The binder covers a surface of 3-hydroxyisobutyrate dehydrogenase made of several strands, the helices beside them and their connecting loops, with nonpolar, polar and charged side chains all on display.

Target sequence: MFIVLKSVCSRAMASKTPVGFIGLGNMGNPMAKNLVKHGYPVIAYDVFPEACKEFQDLGAQVTDSPADVAERADRIITMLPSSPNAKEVYTGANGILKKVKKGSLLIDSSTIDPAVSKELAKAVEKMGAVFMDAPYFISFKK

Starting binder, 63 residues: QIPPNYYKDRILFSTIKKSFGRKFSPKEEMKLYQDMILLIIEKHEKGEKIPADDLIKELKKIF

Co-folded model of the target and the binder:
């Protein structure tokens, strides 16, 4: 009996790679749950521990910082309530940029000051990662 | 590779919504946005490009 080589298409990655999610408030919560529903391992962070408790119960890994999310996931979604919070999450002392990897994708679903989004995009791209400014709501007449 | 300007374009979701030619309820908008995010993540994981036309085509199949 010959052993079938594992190089056939049947060894295609059935498991999905982790997705980081930072910001589990009213808008972020249903988005992160949808990732769990579709089989993604979620690496979660929120400044309010209560926001993460529900996701621990769903099997998500909760981290102590945005940097720890970036260490564990190459695709990260941020849904943050303000421009100062976004700056802290990305560029702060324990921010995403401390551990972000080359080629990582950062999707900012937040509705924040476009000038801040441009600053964050430059900082992310300087690290060799990709920044996507994808606000969930259509901006009213800018 | 993913075109850099595509990820910096704040109008991506609004462009996708317009392509359907109708209004969406808030629940439908959330679902469409979630589906858009899933497709972007899948394509990035595979190292594939994410042009708006490809996203629209795929979203119209499932939405």
């Amino acid at each position: 009996m010959f052993i079938v080589l594992k190089s056939v298409c049947s060894r295609a990655m059935a498991s999905k790679t982790p997705v980081g999610f930072i910001g589990l408030g009213n808008m972020g919560n249903p988005m992160a749950k949808n990732l769990v529903k579709h089989g993604y391992p979620v690496i979660a962070y929120d400044v309010f521990p209560e926001a993460c408790k529900e996701f621990q119960d769903l099997g998500a890994q909760v981290t102590d910082s945005p940097a720890d999310v970036a260490e564990r996931a190459d695709r990260i979604i941020t849904m943050l309530p303000s421009s100062p919070n976004a700056k802290e999450v990305y560029t702060g002392a324990n921010g995403i940029l401390k551990k972000v990897k080359k080629g990582s994708l950062l999707i900012d679903s937040s509705t924040i000051d476009p000038a801040v989004s441009k600053e964050l995009a430059k900082a992310v791209e300087k690290m060799g990662a990709v920044f996507m400014d994808a606000p969930y709501f259509i901006s009213f007449k800018k | 590779q993913i075109p850099p300007n595509y990820y910096k374009d704040r109008i991506l979701f609004s462009t996708i919504k317009k392509s359907f030619g109708r209004k969406f309820s808030p629940k439908e908008e959330m679902k469409l946005y979630q589906d858009m995010i899933l497709l972007i993540i899948e394509k990035h994981e595979k190292g594939e490009k994410i042009p708006a036309d490809d996203l629209i085509k795929e979203l119209k199949k499932i939405f």

All binding effects described here come from a model that predicts structures, so poses and outcomes alike are computed, not measured. The binder's second helix lies across target M31, I77 and I107, while a loop near its N-terminus follows target M132 and D133. Each design mutates the reference, the best binder so far, beginning with the starting sequence.

What does Q34M/H44F do to the second helix's fit?

Prediction: The pair is beneficial and becomes the reference. Binder M34 trades glutamine's hydrogen bond to the target P30 backbone for contact with target M31 and L35. Binder F44 gives up histidine's hydrogen bonds to target R75 and G103 but reaches target V130. Broader nonpolar contact seems to outweigh the lost bonds, though neither mutation can be credited alone.

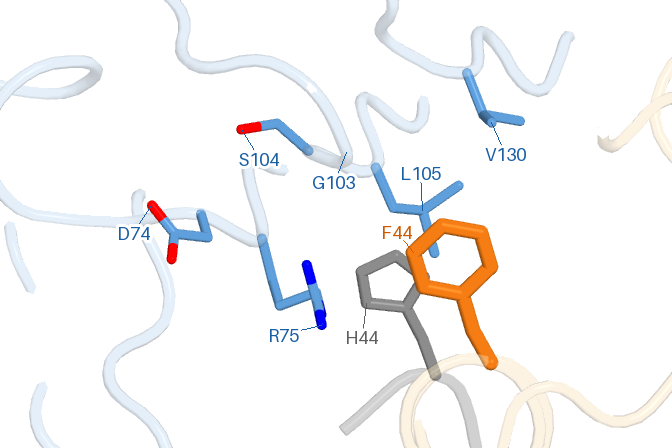
H44F, with the old side chain gray, the new one orange, and target residues including R75, L105 and V130 blue. The close-ups each come from a single predicted structure, whose polar contacts are dashed; the text counts only contacts that most of the models share.

How does M34Y/I41Q fare?

Prediction: It is strongly deleterious. In the reference, binder M34 nestles against target M31, N34 and L35, and binder I41 against target R75 and I107. The mutant cannot be placed reliably, so crowding by tyrosine or a poorly accommodated glutamine remains conjecture.

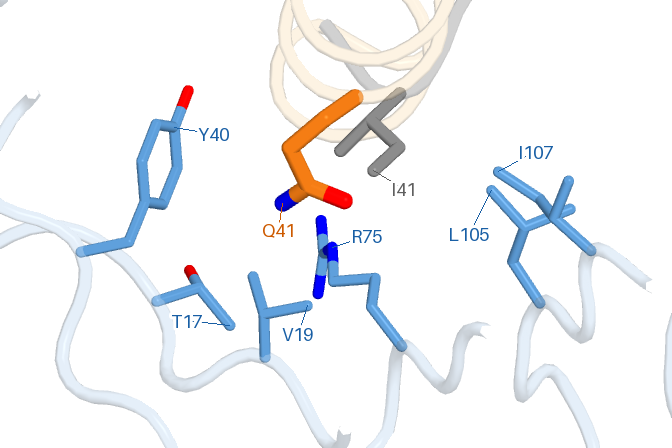
I41Q beside target Y40, R75 and I107.

What if D9Y/E29R replaces two acidic residues?

Prediction: The effect is deleterious. Binder Y9 settles against target M132, while binder R29 only grazes the target. The pose shifts, adding contacts near the binder's N-terminus but separating binder I37 from target I77 and binder F13 from target Y136. That exchange may be a poor one.

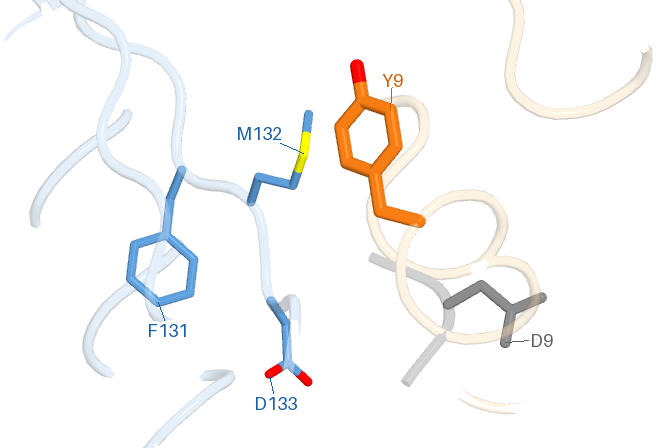
D9Y near target F131, M132 and D133.

How does the second helix take I37Y/I41Q/E45D?

Prediction: This design is strongly deleterious. New hydrogen bonds join binder Y37 to target S109, binder Q41 to target R75, and binder D45 to target T17. Yet binder L38 loses target L35, and binder F44 loses target S104. Added bulk and polarity over the nonpolar strands probably cost more than the bonds repay.

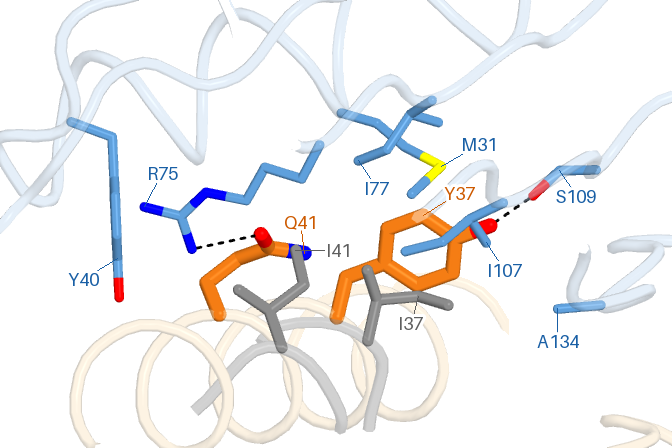
I41Q and I37Y among target R75, I77, I107 and S109.

What follows from I2W/F44L?

Prediction: The result is neutral, and the reference stays. Binder W2 and L44 both lose the contact their predecessors make with target V130, but leucine still meets target R75 and L105, and binder S14 gains target I138. An aromatic ring at binder position 44 thus appears dispensable.

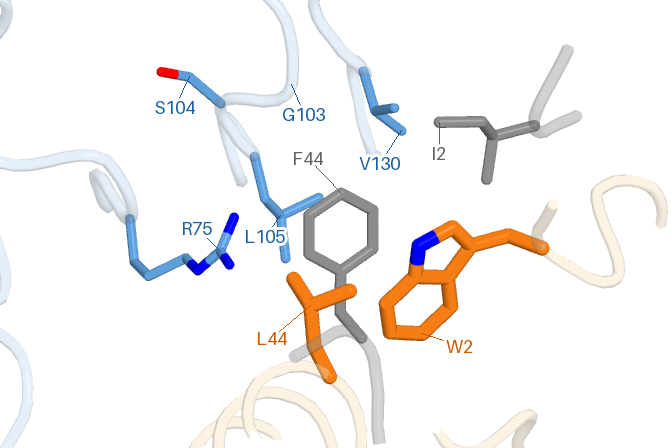
F44L and I2W with target R75, L105 and V130.

Where does M30L/I41N lead?

Prediction: To a strongly deleterious outcome. Binder M30 lies against target M31, N34 and Y136, with a backbone hydrogen bond to the last; leucine meets target P30 instead, and the pose moves. Binder N41 hydrogen-bonds to target R75 but leaves target I107. Either mutation could unseat the helix.

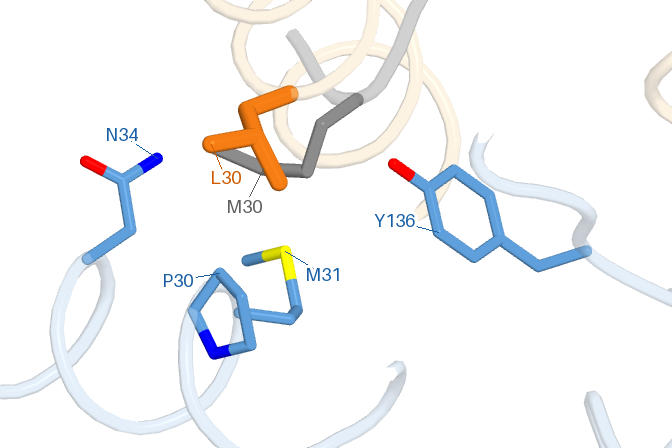
M30L amid target P30, M31, N34 and Y136.

What comes of D9K/L38M/P51T?

Prediction: These mutations are beneficial, and all three enter the reference. Binder D9 merely skims target D133, whereas lysine pairs with its backbone and forms a salt bridge with target E125. Binder M38 adds target H38 to its contacts with target L35 and Y40, while binder T51 makes no lasting contact. Binder I41 loses its packing, but binder M30 gains target M27 and binder I50 gains target M132. Better charge matching and methionine's reach may both contribute.

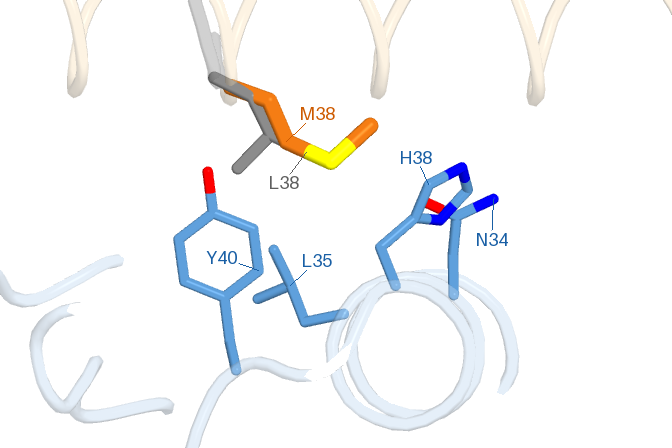
L38M next to target L35, H38 and Y40.

How does Q1N/K8R/I40E compare?

Prediction: It comes out deleterious. Binder R8 forms a salt bridge with target E125, but binder K9 loses its own, and binder N1 stays off the surface. Binder E40 still touches target M132, placing a charge against a nonpolar side chain, and binder I50 loses that methionine. Plausibly, the salt bridge just changes hands while the packing suffers.

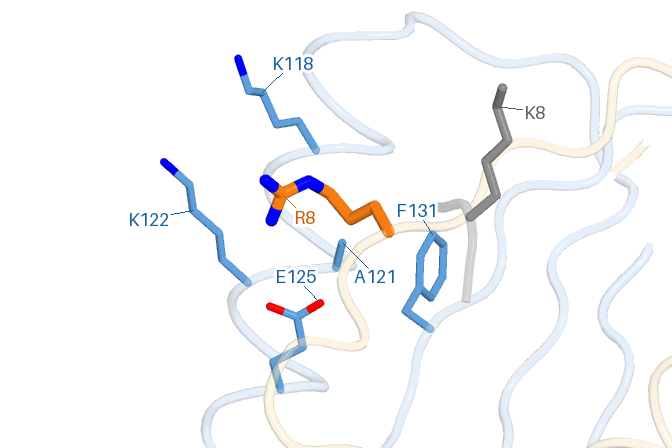
K8R near target A121 and E125, with the old binder laid onto the new pose.

What about P4L/K8Q/K43L?

Prediction: The design is neutral and is not kept. Binder positions 4 and 43 make no persistent contact before or after, and position 8 only brushes target M132 either way. Side chains so peripheral presumably have little influence.

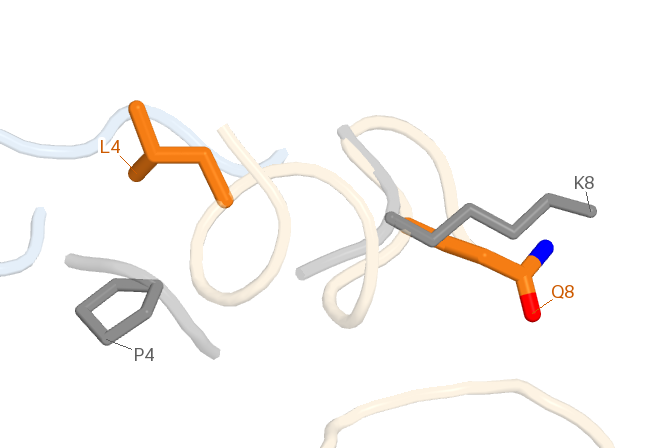
K8Q and P4L, with no target residue close enough to be drawn.

What happens with R10A/Y33F/F44W?

Prediction: Together they are deleterious. Binder A10 cannot keep arginine's salt bridge to target D133. Binder F33 preserves the ring contacts but, lacking a hydroxyl, drops the hydrogen bonds to target S109 and the target A134 backbone. Binder W44 loses target S104. The missing polar interactions are a likely cause, though their shares cannot be separated.

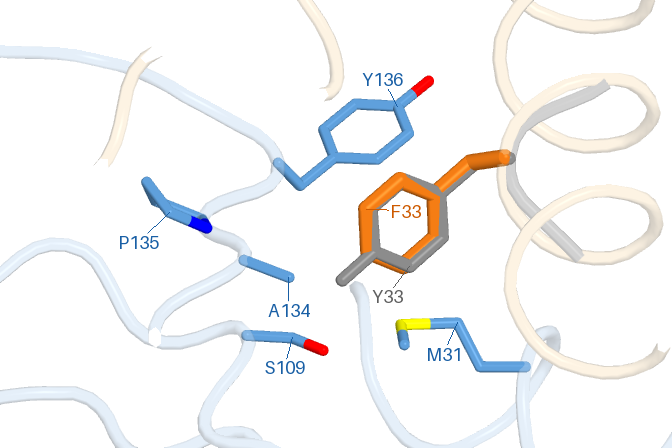
Y33F beside target S109, A134 and Y136.

And with Y33W/E45D?

Prediction: The change is strongly deleterious. Binder D45 retains glutamate's contacts with target T17 and R75. Binder W33 stays against target M31, S109 and Y136 but lacks tyrosine's hydrogen bonds. Binder M30 also loses its backbone bond to target Y136, and binder I11 and I40 part from target M132, suggesting that the larger ring disturbs its surroundings.

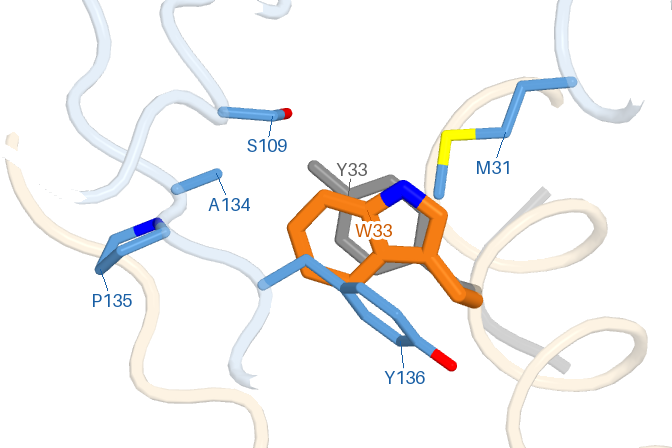
Y33W among target M31, S109, A134 and Y136.

What is the effect of S14V/E42S/F44Y?

Prediction: It is neutral, leaving the reference in place. Binder V14 rests against target I138, binder S42 is clear of the target, and binder Y44 exchanges contact with target S104 for a hydrogen bond to the target G103 backbone. These small gains and losses may cancel.

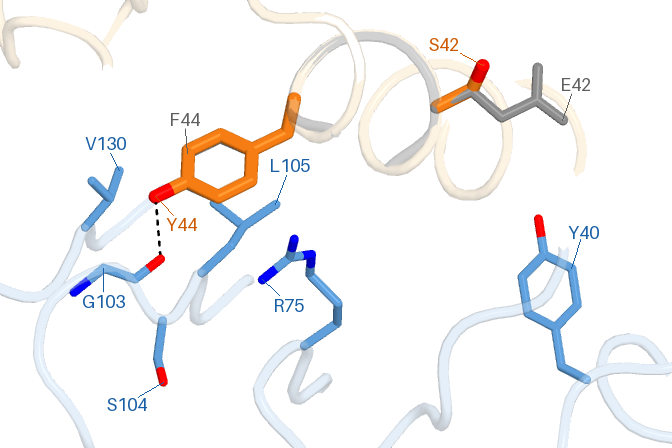
F44Y and E42S with target Y40, R75, G103 and L105.

How does the interface respond to the charges of Y6E/M38K?

Prediction: The pair is neutral and is not carried forward. Binder position 6 remains out of contact. Binder K38 keeps methionine's contacts with target L35, H38 and Y40 and hydrogen-bonds to target N34 and H38. Lysine's hydrocarbon stem apparently stands in for methionine while its tip finds polar partners.

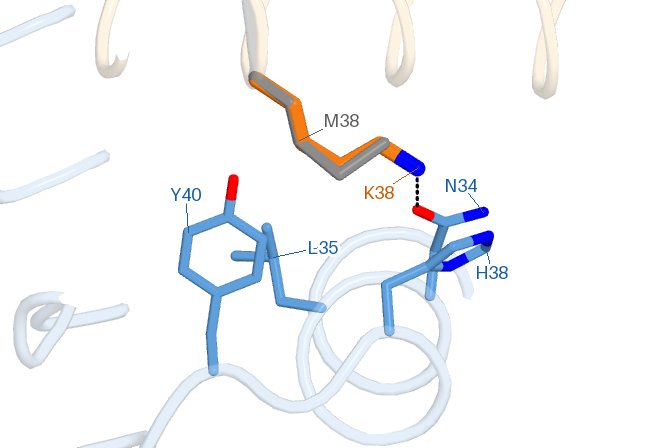
M38K against target N34, L35, H38 and Y40.

What does I11R/I37R/I50L bring?

Prediction: A strongly deleterious result. Binder R11 and L50 both let go of target M132, and binder positions 9 and 11 lose their backbone bonds to target D133. The salt bridge to target E125 goes too. Binder R37 hydrogen-bonds to target S109 but leaves target I107. A released loop and a charge in a nonpolar site could each be costly.

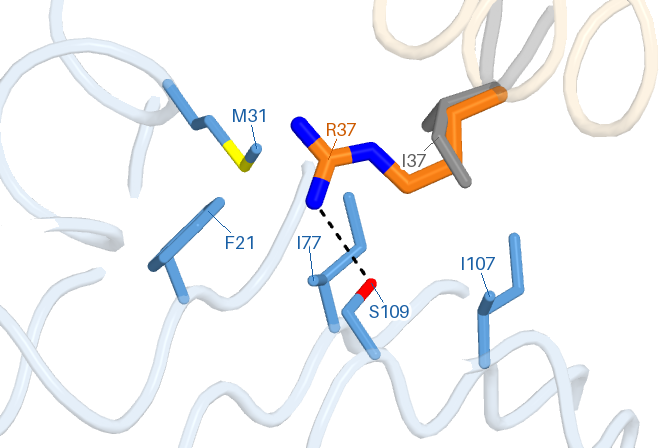
I37R amid target M31, I77, I107 and S109.

How does Q1I/F44E turn out?

Prediction: This combination is deleterious. Binder I1 finds no stable partner. Binder E44 gains a salt bridge with target R75 and still touches target L105, but gives up target S104 and V130. The bridge probably fails to repay the cost of putting a carboxylate on a partly nonpolar patch.

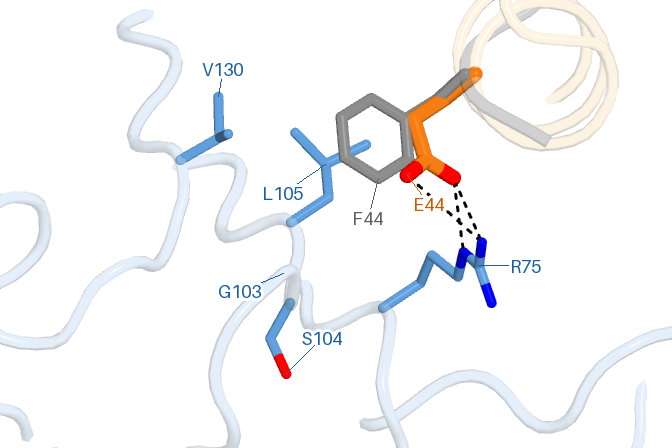
F44E near target R75, S104, L105 and V130.

What do the nonpolar swaps I37V/F44I/I50L do?

Prediction: They are deleterious as a set. Binder V37 keeps target I77 but no longer reaches target I107, binder I44 retains only target L105, and binder L50 scarcely meets target M132. Size and shape seem to matter even when the chemistry is conserved.

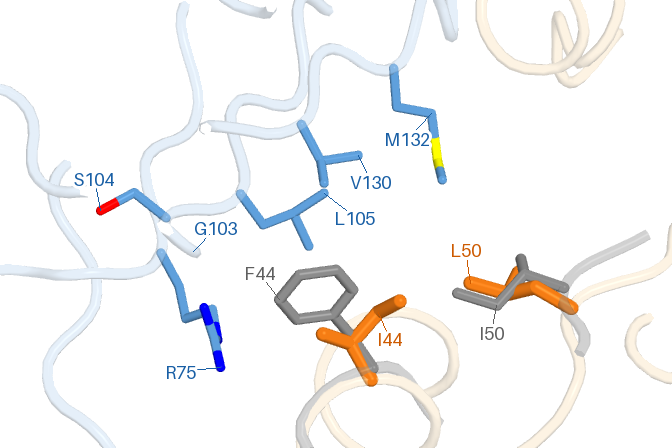
F44I and I50L with target R75, L105, V130 and M132.

The best design overall is D9K/Q34M/L38M/H44F/P51T, a combination predicted to be strongly beneficial relative to the start.

Final sequence: QIPPNYYKKRILFSTIKKSFGRKFSPKEEMKLYMDMIMLIIEKFEKGEKITADDLIKELKKIF

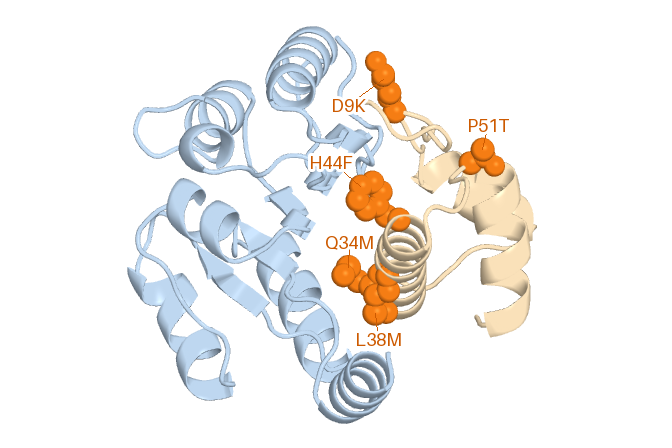
The whole final complex, with the target pale blue, the binder pale orange and side chains that differ from the start as orange spheres.

The predictions favor a binder whose second helix presents a closely fitted, mostly nonpolar face, although every design changes several residues, so preferences at single positions are inferred. Binder M30 and M34 cover the helix around target M31, and binder Y33 supplies both a ring and hydrogen bonds to target S109 and A134. Binder I37 fits target I77 and I107, while binder I11, I40 and I50 gather around target M132. Binder position 38 accepts a long methionine or lysine, and position 44 suits phenylalanine, with leucine or tyrosine tolerated.

Around that face, the predictions favor complementary charges: binder K9 with target E125, binder R10 with target D133, and binder E45 with target R75, along with backbone pairing between the binder loop and target D133. They argue against replacing binder Y33, shrinking or enlarging binder I37, or putting charges at binder positions 11, 37, 40 and 44. Every design with a polar residue at binder position 41 also fares far worse, even though I41 is not among the final design's main contacts. A new hydrogen bond or salt bridge appears to be a poor bargain on this surface when it costs nonpolar fit.